# A minibinder against the helical face of FliJ

The binder covered a long, mostly helical surface of the flagellar FliJ protein from an uncultured Caudovirales phage. Leucines and valines lined one stretch of this surface, which gave way to arginines and glutamates and then to a tryptophan. The 79-residue minibinder lay against it mainly through its fourth helix.

Target sequence: MSSLDKAVDYLRDHAGDYAVAEAQLVYMQELRKTVKAQLMKGFELQGFKTDAAQQREAYADAKYVQHLLALQQAVEQRERTRWLMIAAQARIEAEKANIYAGNRTDRAMR

Starting binder sequence: ELTEAQKIVAEEVKEEFGLDEEEAEDLVKGPTPETKERLVKALKKKHPGLSEEDAKEKVERMFELVFIKIELAEAKAAQ

A model of the two together, with the target as the first chain:
Amino acid sequence: MSSLDKAVDYLRDHAGDYAVAEAQLVYMQELRKTVKAQLMKGFELQGFKTDAAQQREAYADAKYVQHLLALQQAVEQRERTRWLMIAAQARIEAEKANIYAGNRTDRAMR
Amino acid sequence: ELTEAQKIVAEEVKEEFGLDEEEAEDLVKGPTPETKERLVKALKKKHPGLSEEDAKEKVERMFELVFIKIELAEAKAAQ
Repeated sequence: MSSLDKAVDYLRDHAGDYAVAEAQLVYMQELRKTVKAQLMKGFELQGFKTDAAQQREAYADAKYVQHLLALQQAVEQRERTRWLMIAAQARIEAEKANIYAGNRTDRAMR
Repeated sequence: ELTEAQKIVAEEVKEEFGLDEEEAEDLVKGPTPETKERLVKALKKKHPGLSEEDAKEKVERMFELVFIKIELAEAKAAQ
């Protein structure tokens, strides 16, 4: 199988990978807001009366930190899938140029 | 001057993205027209086949990740 065929197959076979990773990241970013708001409300009920105090406690909370770790992983997965797509497209462009040059040579040799 | 969280993340991104010290500092200082332009140029130099549009997208994503890493480092320092 040619390098061009492999790159085209990759893009076809993984067409949804980036979209799924992007959707997960968007979801995690919106959920981050919900997690923070829930933590701040909980700290308000515990007697933290200012937004600044509530935010300080929320940012230090283990649930928030766990969410940030998951968010980092989602960003990294989105980036991994994106860069693989970019690499495959770049390979297709390079192979298209090689094929055009080779077509003239192949015809002349036959 | 860079905060401790920024210094920690700058070292991480040097290895992770293959950046030099100045480029990593640009990332941790945050997105400005100037830092974005320098990082786009750096990416295109490292990846000659990368389009201008794709390089700009990658730079935006790098800032997004760095923001999260700084927040994590700050949370750990608060413990």

All structures and effects on binding described here were computed predictions, and none was measured. Each step made one or more mutations in the working design, meaning the best binder up to that point, and was judged against it.

## The contact face of helix 4

In step 1, the binder mutation L72→T was predicted to weaken binding to the target. The leucine had rested against target L68 and L69, and with threonine the binder could not be placed reliably. A smaller, more polar side chain may have covered those leucines less well in this setting. The starting design was retained.

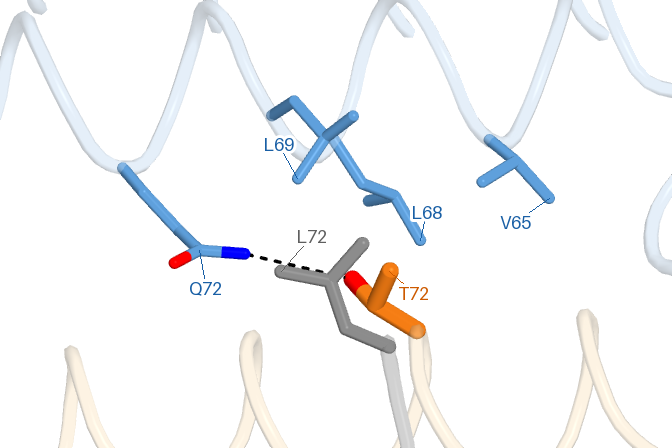
L72→T beside target V65, L68, L69 and Q72, with the old side chain in gray, the new one in orange and target residues in blue. Throughout, dashed lines are the polar contacts of just the one model drawn; the description keeps to bonds found in a majority of the models.

Step 2 combined D54→R and Q79→E, and as far as predicted binding went, the pair was detrimental. Binder D54 had formed a salt bridge with target R82 and leaned on I86, whereas binder Q79 only grazed target A60 and V65. The variant had no dependable docking position. Setting one arginine against another was a plausible cause, but the two mutations were not separated.

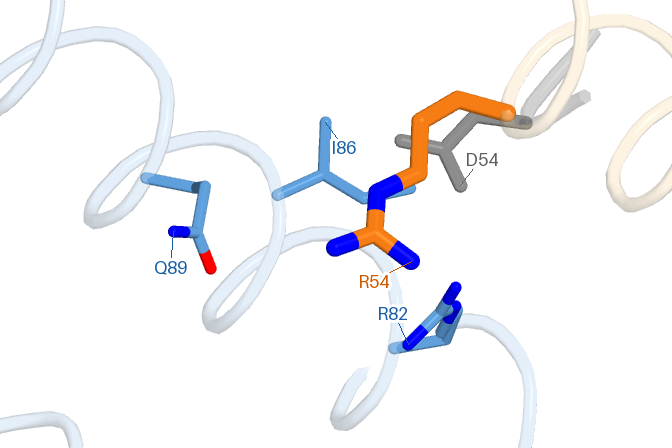
D54→R with target R82, I86 and Q89.

Step 3, K58→I, gave a binder expected to be far looser than the working design. The lysine had done two jobs, pairing with target E79 and lying against target W83. Isoleucine has no charge with which to do the first, which may explain why no clear binding arrangement emerged.

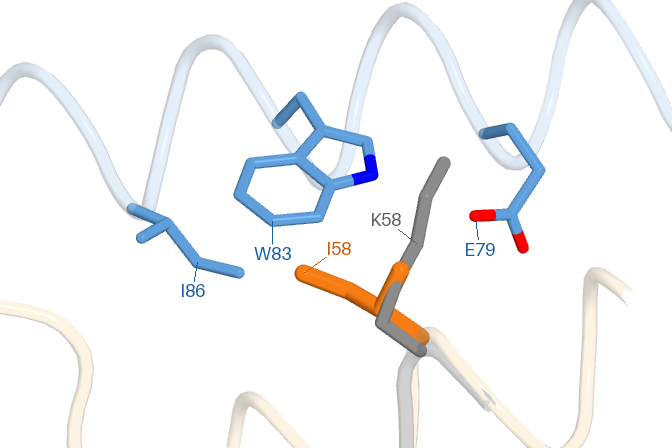
K58→I, laid onto the earlier design's pose, with target E79, W83 and I86.

In comparison to the working design, the binder carrying L65→I in step 4 showed a loss of predicted affinity. Binder L65 had sat against target V75 and E76, and the variant's placement was uncertain. Isoleucine is equal in size but branches closer to the backbone, so hydrophobicity alone seemed insufficient here.

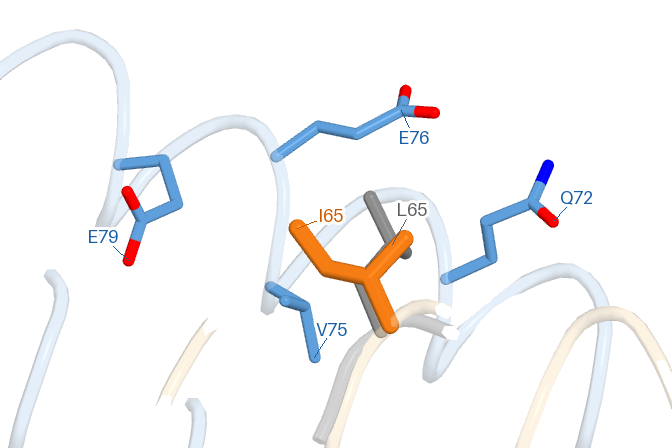
L65→I with target Q72, V75, E76 and E79.

In the presence of K58→E and I68→L, in step 5, modelled binding appeared greatly diminished. Glutamate put a negative charge where the binder had paired with target E79, while leucine reshaped a side chain that had fitted against target L71 and Q72. No trustworthy complex was obtained. Charge repulsion was a reasonable suspect, although the share of each mutation remained unknown.

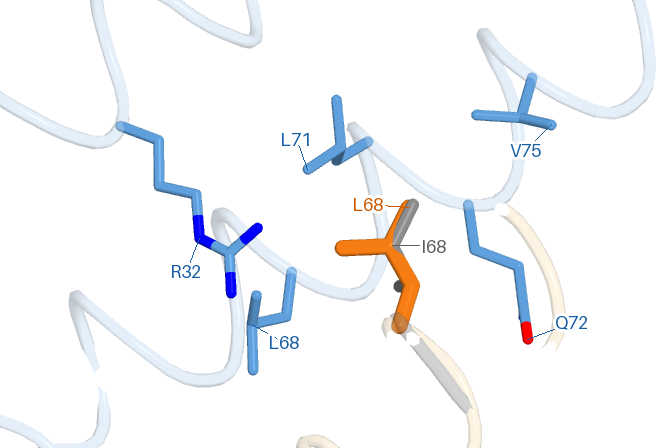
I68→L, laid onto the earlier design's pose, with target R32, L68, L71, Q72 and V75.

In step 6, K58→F was predicted to weaken binding sharply. An aromatic ring might in principle stack on target W83, but the binder found no well-defined position. Isoleucine, glutamate and phenylalanine all lack the positive charge that had paired with target E79, suggesting that this salt bridge mattered.

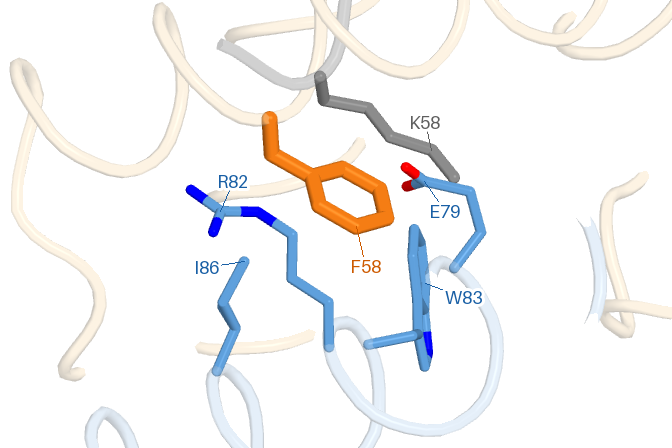
K58→F with target E79, R82, W83 and I86.

For computed binding, L65→S in step 7 was detrimental. Serine offers little of the nonpolar surface that leucine had presented to target V75 and E76, and the bound geometry was unresolved. Together with the isoleucine result, this suggested that the site favored leucine's particular shape and reach. The starting binder remained the working design.

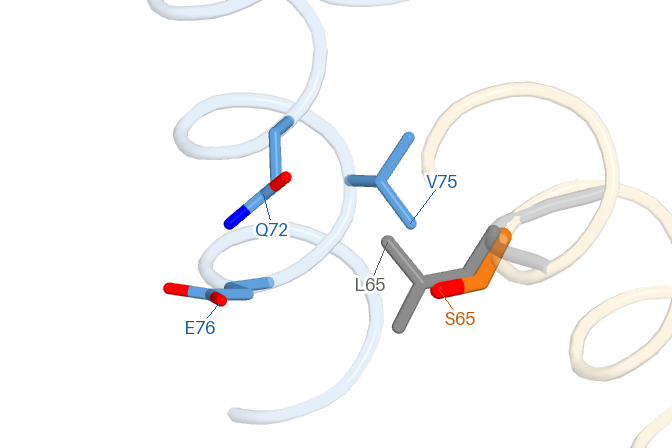
L65→S with target Q72, V75 and E76.

## Around target E76 and Q72

Step 8 paired E16→K with L72→T and gave a binder expected to be far tighter than the working design. On helix 1, binder E16 had been close to the like charge of target E76, and lysine turned that encounter into a salt bridge. Binder T72 kept the packing against target L68 and L69 and added a hydrogen bond to Q72. Elsewhere, binder R61 gained a salt bridge with target E79, and binder L65 and K69 settled against target Q72.

Because L72→T alone had been unfavorable, the comparison with step 1 pointed to the charge reversal as the source of the gain. Whether threonine helped once K16 was present was not tested. Both mutations were carried forward.

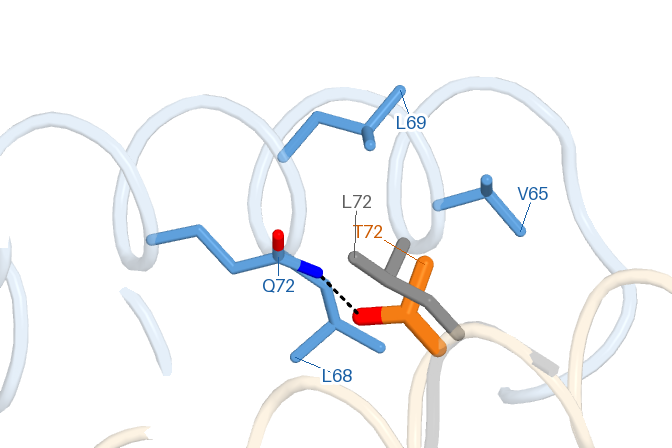
L72→T with target V65, L68, L69 and Q72.

## The patch surrounding target W83

Compared with the new working design, the binder carrying K58→I and R61→Y in step 9 showed a large loss of predicted affinity. The mutations removed both binder charges that had paired with target E79, and R61 had also hydrogen-bonded to target Y18. The variant could not be docked with confidence. Since K58→I had already been costly alone, the step said little about tyrosine.

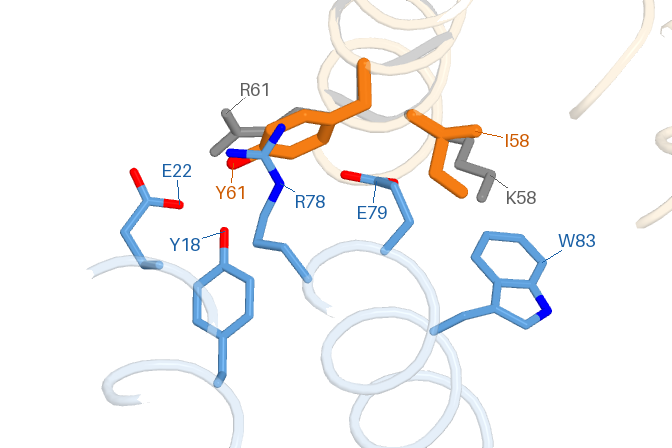
R61→Y and K58→I, laid onto the earlier design's pose, with target Y18, E22, R78, E79 and W83.

With H47→M and L50→W in step 10, modelled binding appeared diminished. Both of these binder loop residues had rested on target W83. The new tryptophan maintained that contact, but methionine made no consistent contact with the target. Either the lost histidine packing or the added bulk could have been responsible.

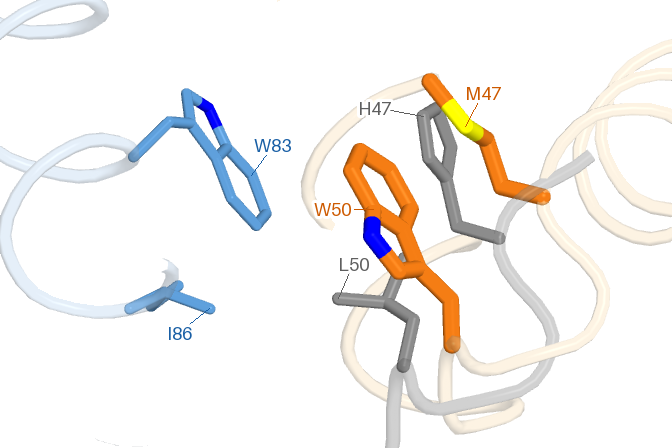
L50→W and H47→M with target W83 and I86.

In step 11, D54→G was predicted to weaken binding greatly. Glycine gave up the salt bridge with target R82 and only brushed I86. Binder R61 also lost its bridge to target E79, and binder L65 its contact with target Q72. Binder L50 now reached target I86, while binder E12 came near the like charge of target E76. As in step 2, the result was consistent with the aspartate anchoring this end of helix 4, and glycine may also have loosened the helix.

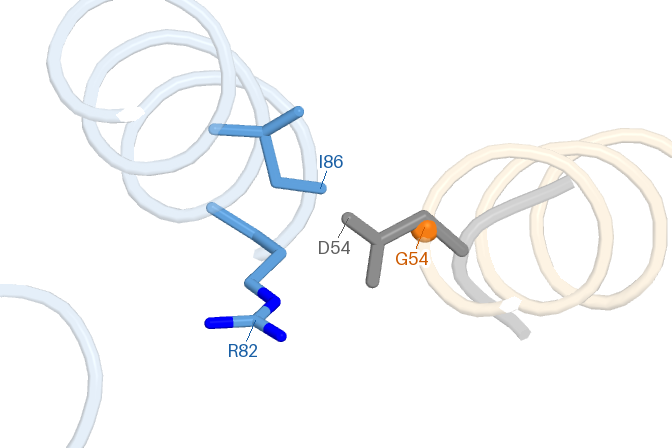
D54→G with target R82 and I86.

## The polar flank from target R32 to R78

As far as predicted binding went, E71→K in step 12 was highly detrimental. Binder E71 had made a salt bridge with target R32, a hydrogen bond to Y64 and a packing contact with L68. Lysine would face the arginine with a like charge, a likely reason that no convincing bound arrangement was found.

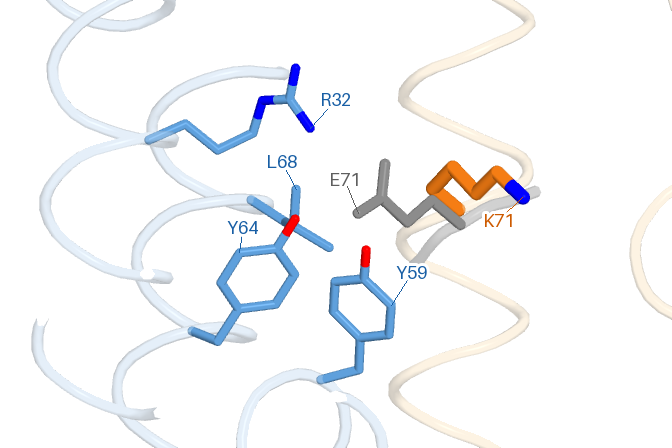
E71→K with target R32, Y59, Y64 and L68.

Step 13, R61→K, yielded a binder expected to be looser than the working design. Lysine still lay against target R78 and E79, but lost the hydrogen bond to Y18 and the salt bridge with E79. It apparently kept the cost of a positive charge beside target R78 without arginine's compensating bonds.

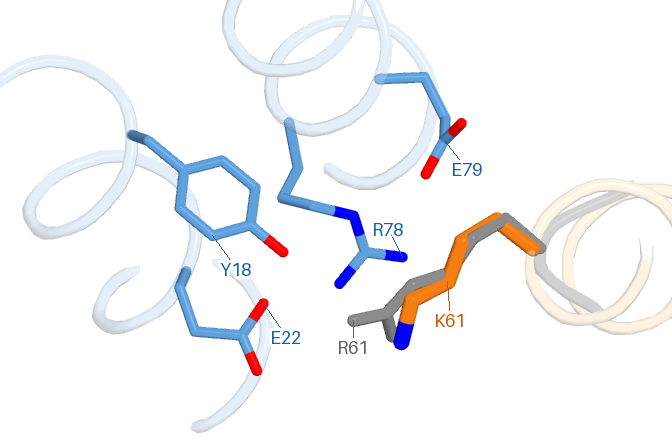
R61→K with target Y18, E22, R78 and E79.

Relative to the working design, the binder carrying R61→Y and L65→N in step 14 showed a large drop in computed affinity. Tyrosine could not reproduce the salt bridge to target E79, and asparagine placed a polar amide where leucine had packed against target Q72, V75 and E76. The complex was too uncertain to interpret, and neither mutation could be blamed alone. The design from step 8 was kept.

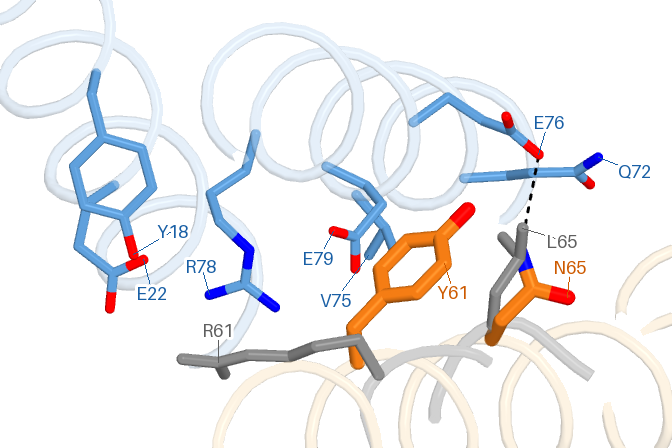
R61→Y and L65→N with target Y18, E22, Q72, V75, E76, R78 and E79.

In the presence of R61→H, in step 15, modelled binding appeared enhanced. Histidine preserved the packing against target R78 and E79 and hydrogen-bonded to E79 in place of the salt bridge. It lost the bond to target Y18, but binder E57 took that over, and binder E64 gained one to target Q29. Being largely neutral, histidine probably relieved repulsion from target R78 while retaining a polar link to E79, which lysine had not done. The mutation joined the working design.

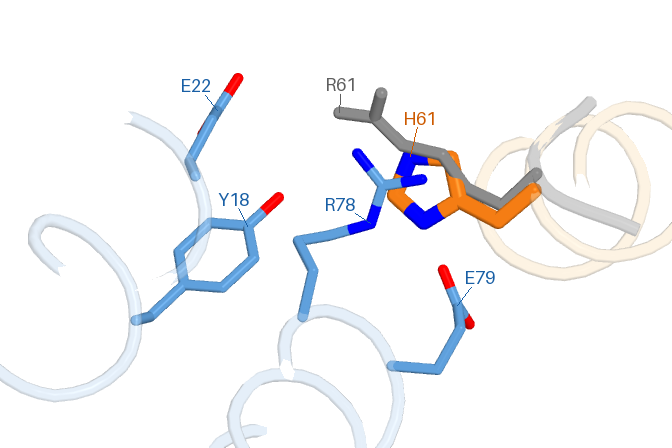
R61→H with target Y18, E22, R78 and E79.

## The edge near target A60

In step 16, A75→G was predicted to strengthen binding to the target. Binder A75 had made only glancing contact with target Y59, A60, V65 and L68, and glycine still skimmed all of these but L68. These contacts did not explain the gain. The mutation was kept.

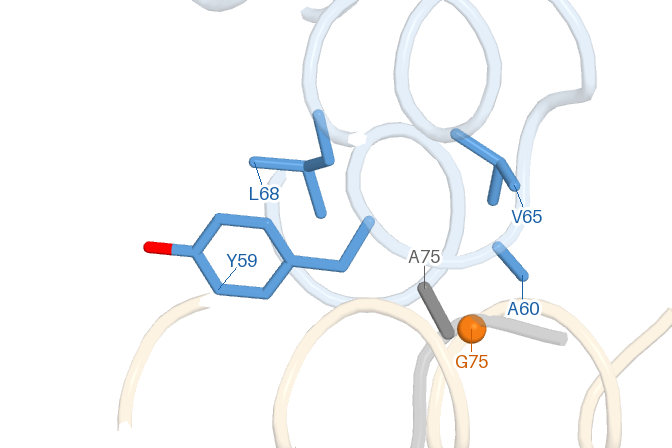
A75→G with target Y59, A60, V65 and L68.

## The whole interface

The best design overall carried E16→K, R61→H, L72→T and A75→G. Its interface was modelled with confidence, and its predicted binding was far better than that of the starting binder.

Final binder sequence: ELTEAQKIVAEEVKEKFGLDEEEAEDLVKGPTPETKERLVKALKKKHPGLSEEDAKEKVEHMFELVFIKIETAEGKAAQ

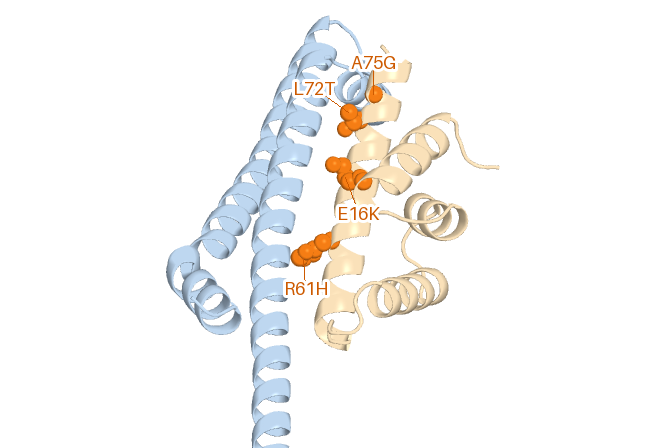
The final complex, with the target in pale blue, the binder in pale orange and the side chains that differ from the start as orange spheres.

The predictions favored a binder that matched the target's charges site by site. Lysines at binder positions 16 and 58 paired with target E76 and E79. Acidic side chains met the target's arginines, with binder D54 and E57 at R82, binder E64 at R78 and binder E71 at R32. At binder position 61, beside the opposite charges of target R78 and E79, histidine was preferred to arginine, and arginine to lysine.

The favored packing placed leucine at binder position 65 against target V75, binder I68 against target L71, and binder H47, L50 and K58 around target W83. Threonine at binder position 72 fitted against target L68, L69 and Q72 when accompanied by K16, and glycine was preferred to alanine at binder position 75. Within the binder, the predictions argued against an acid at position 16, removing or reversing the charges at 54 and 58, reversing the charge at 71, and putting a β-branched or small polar side chain at 65.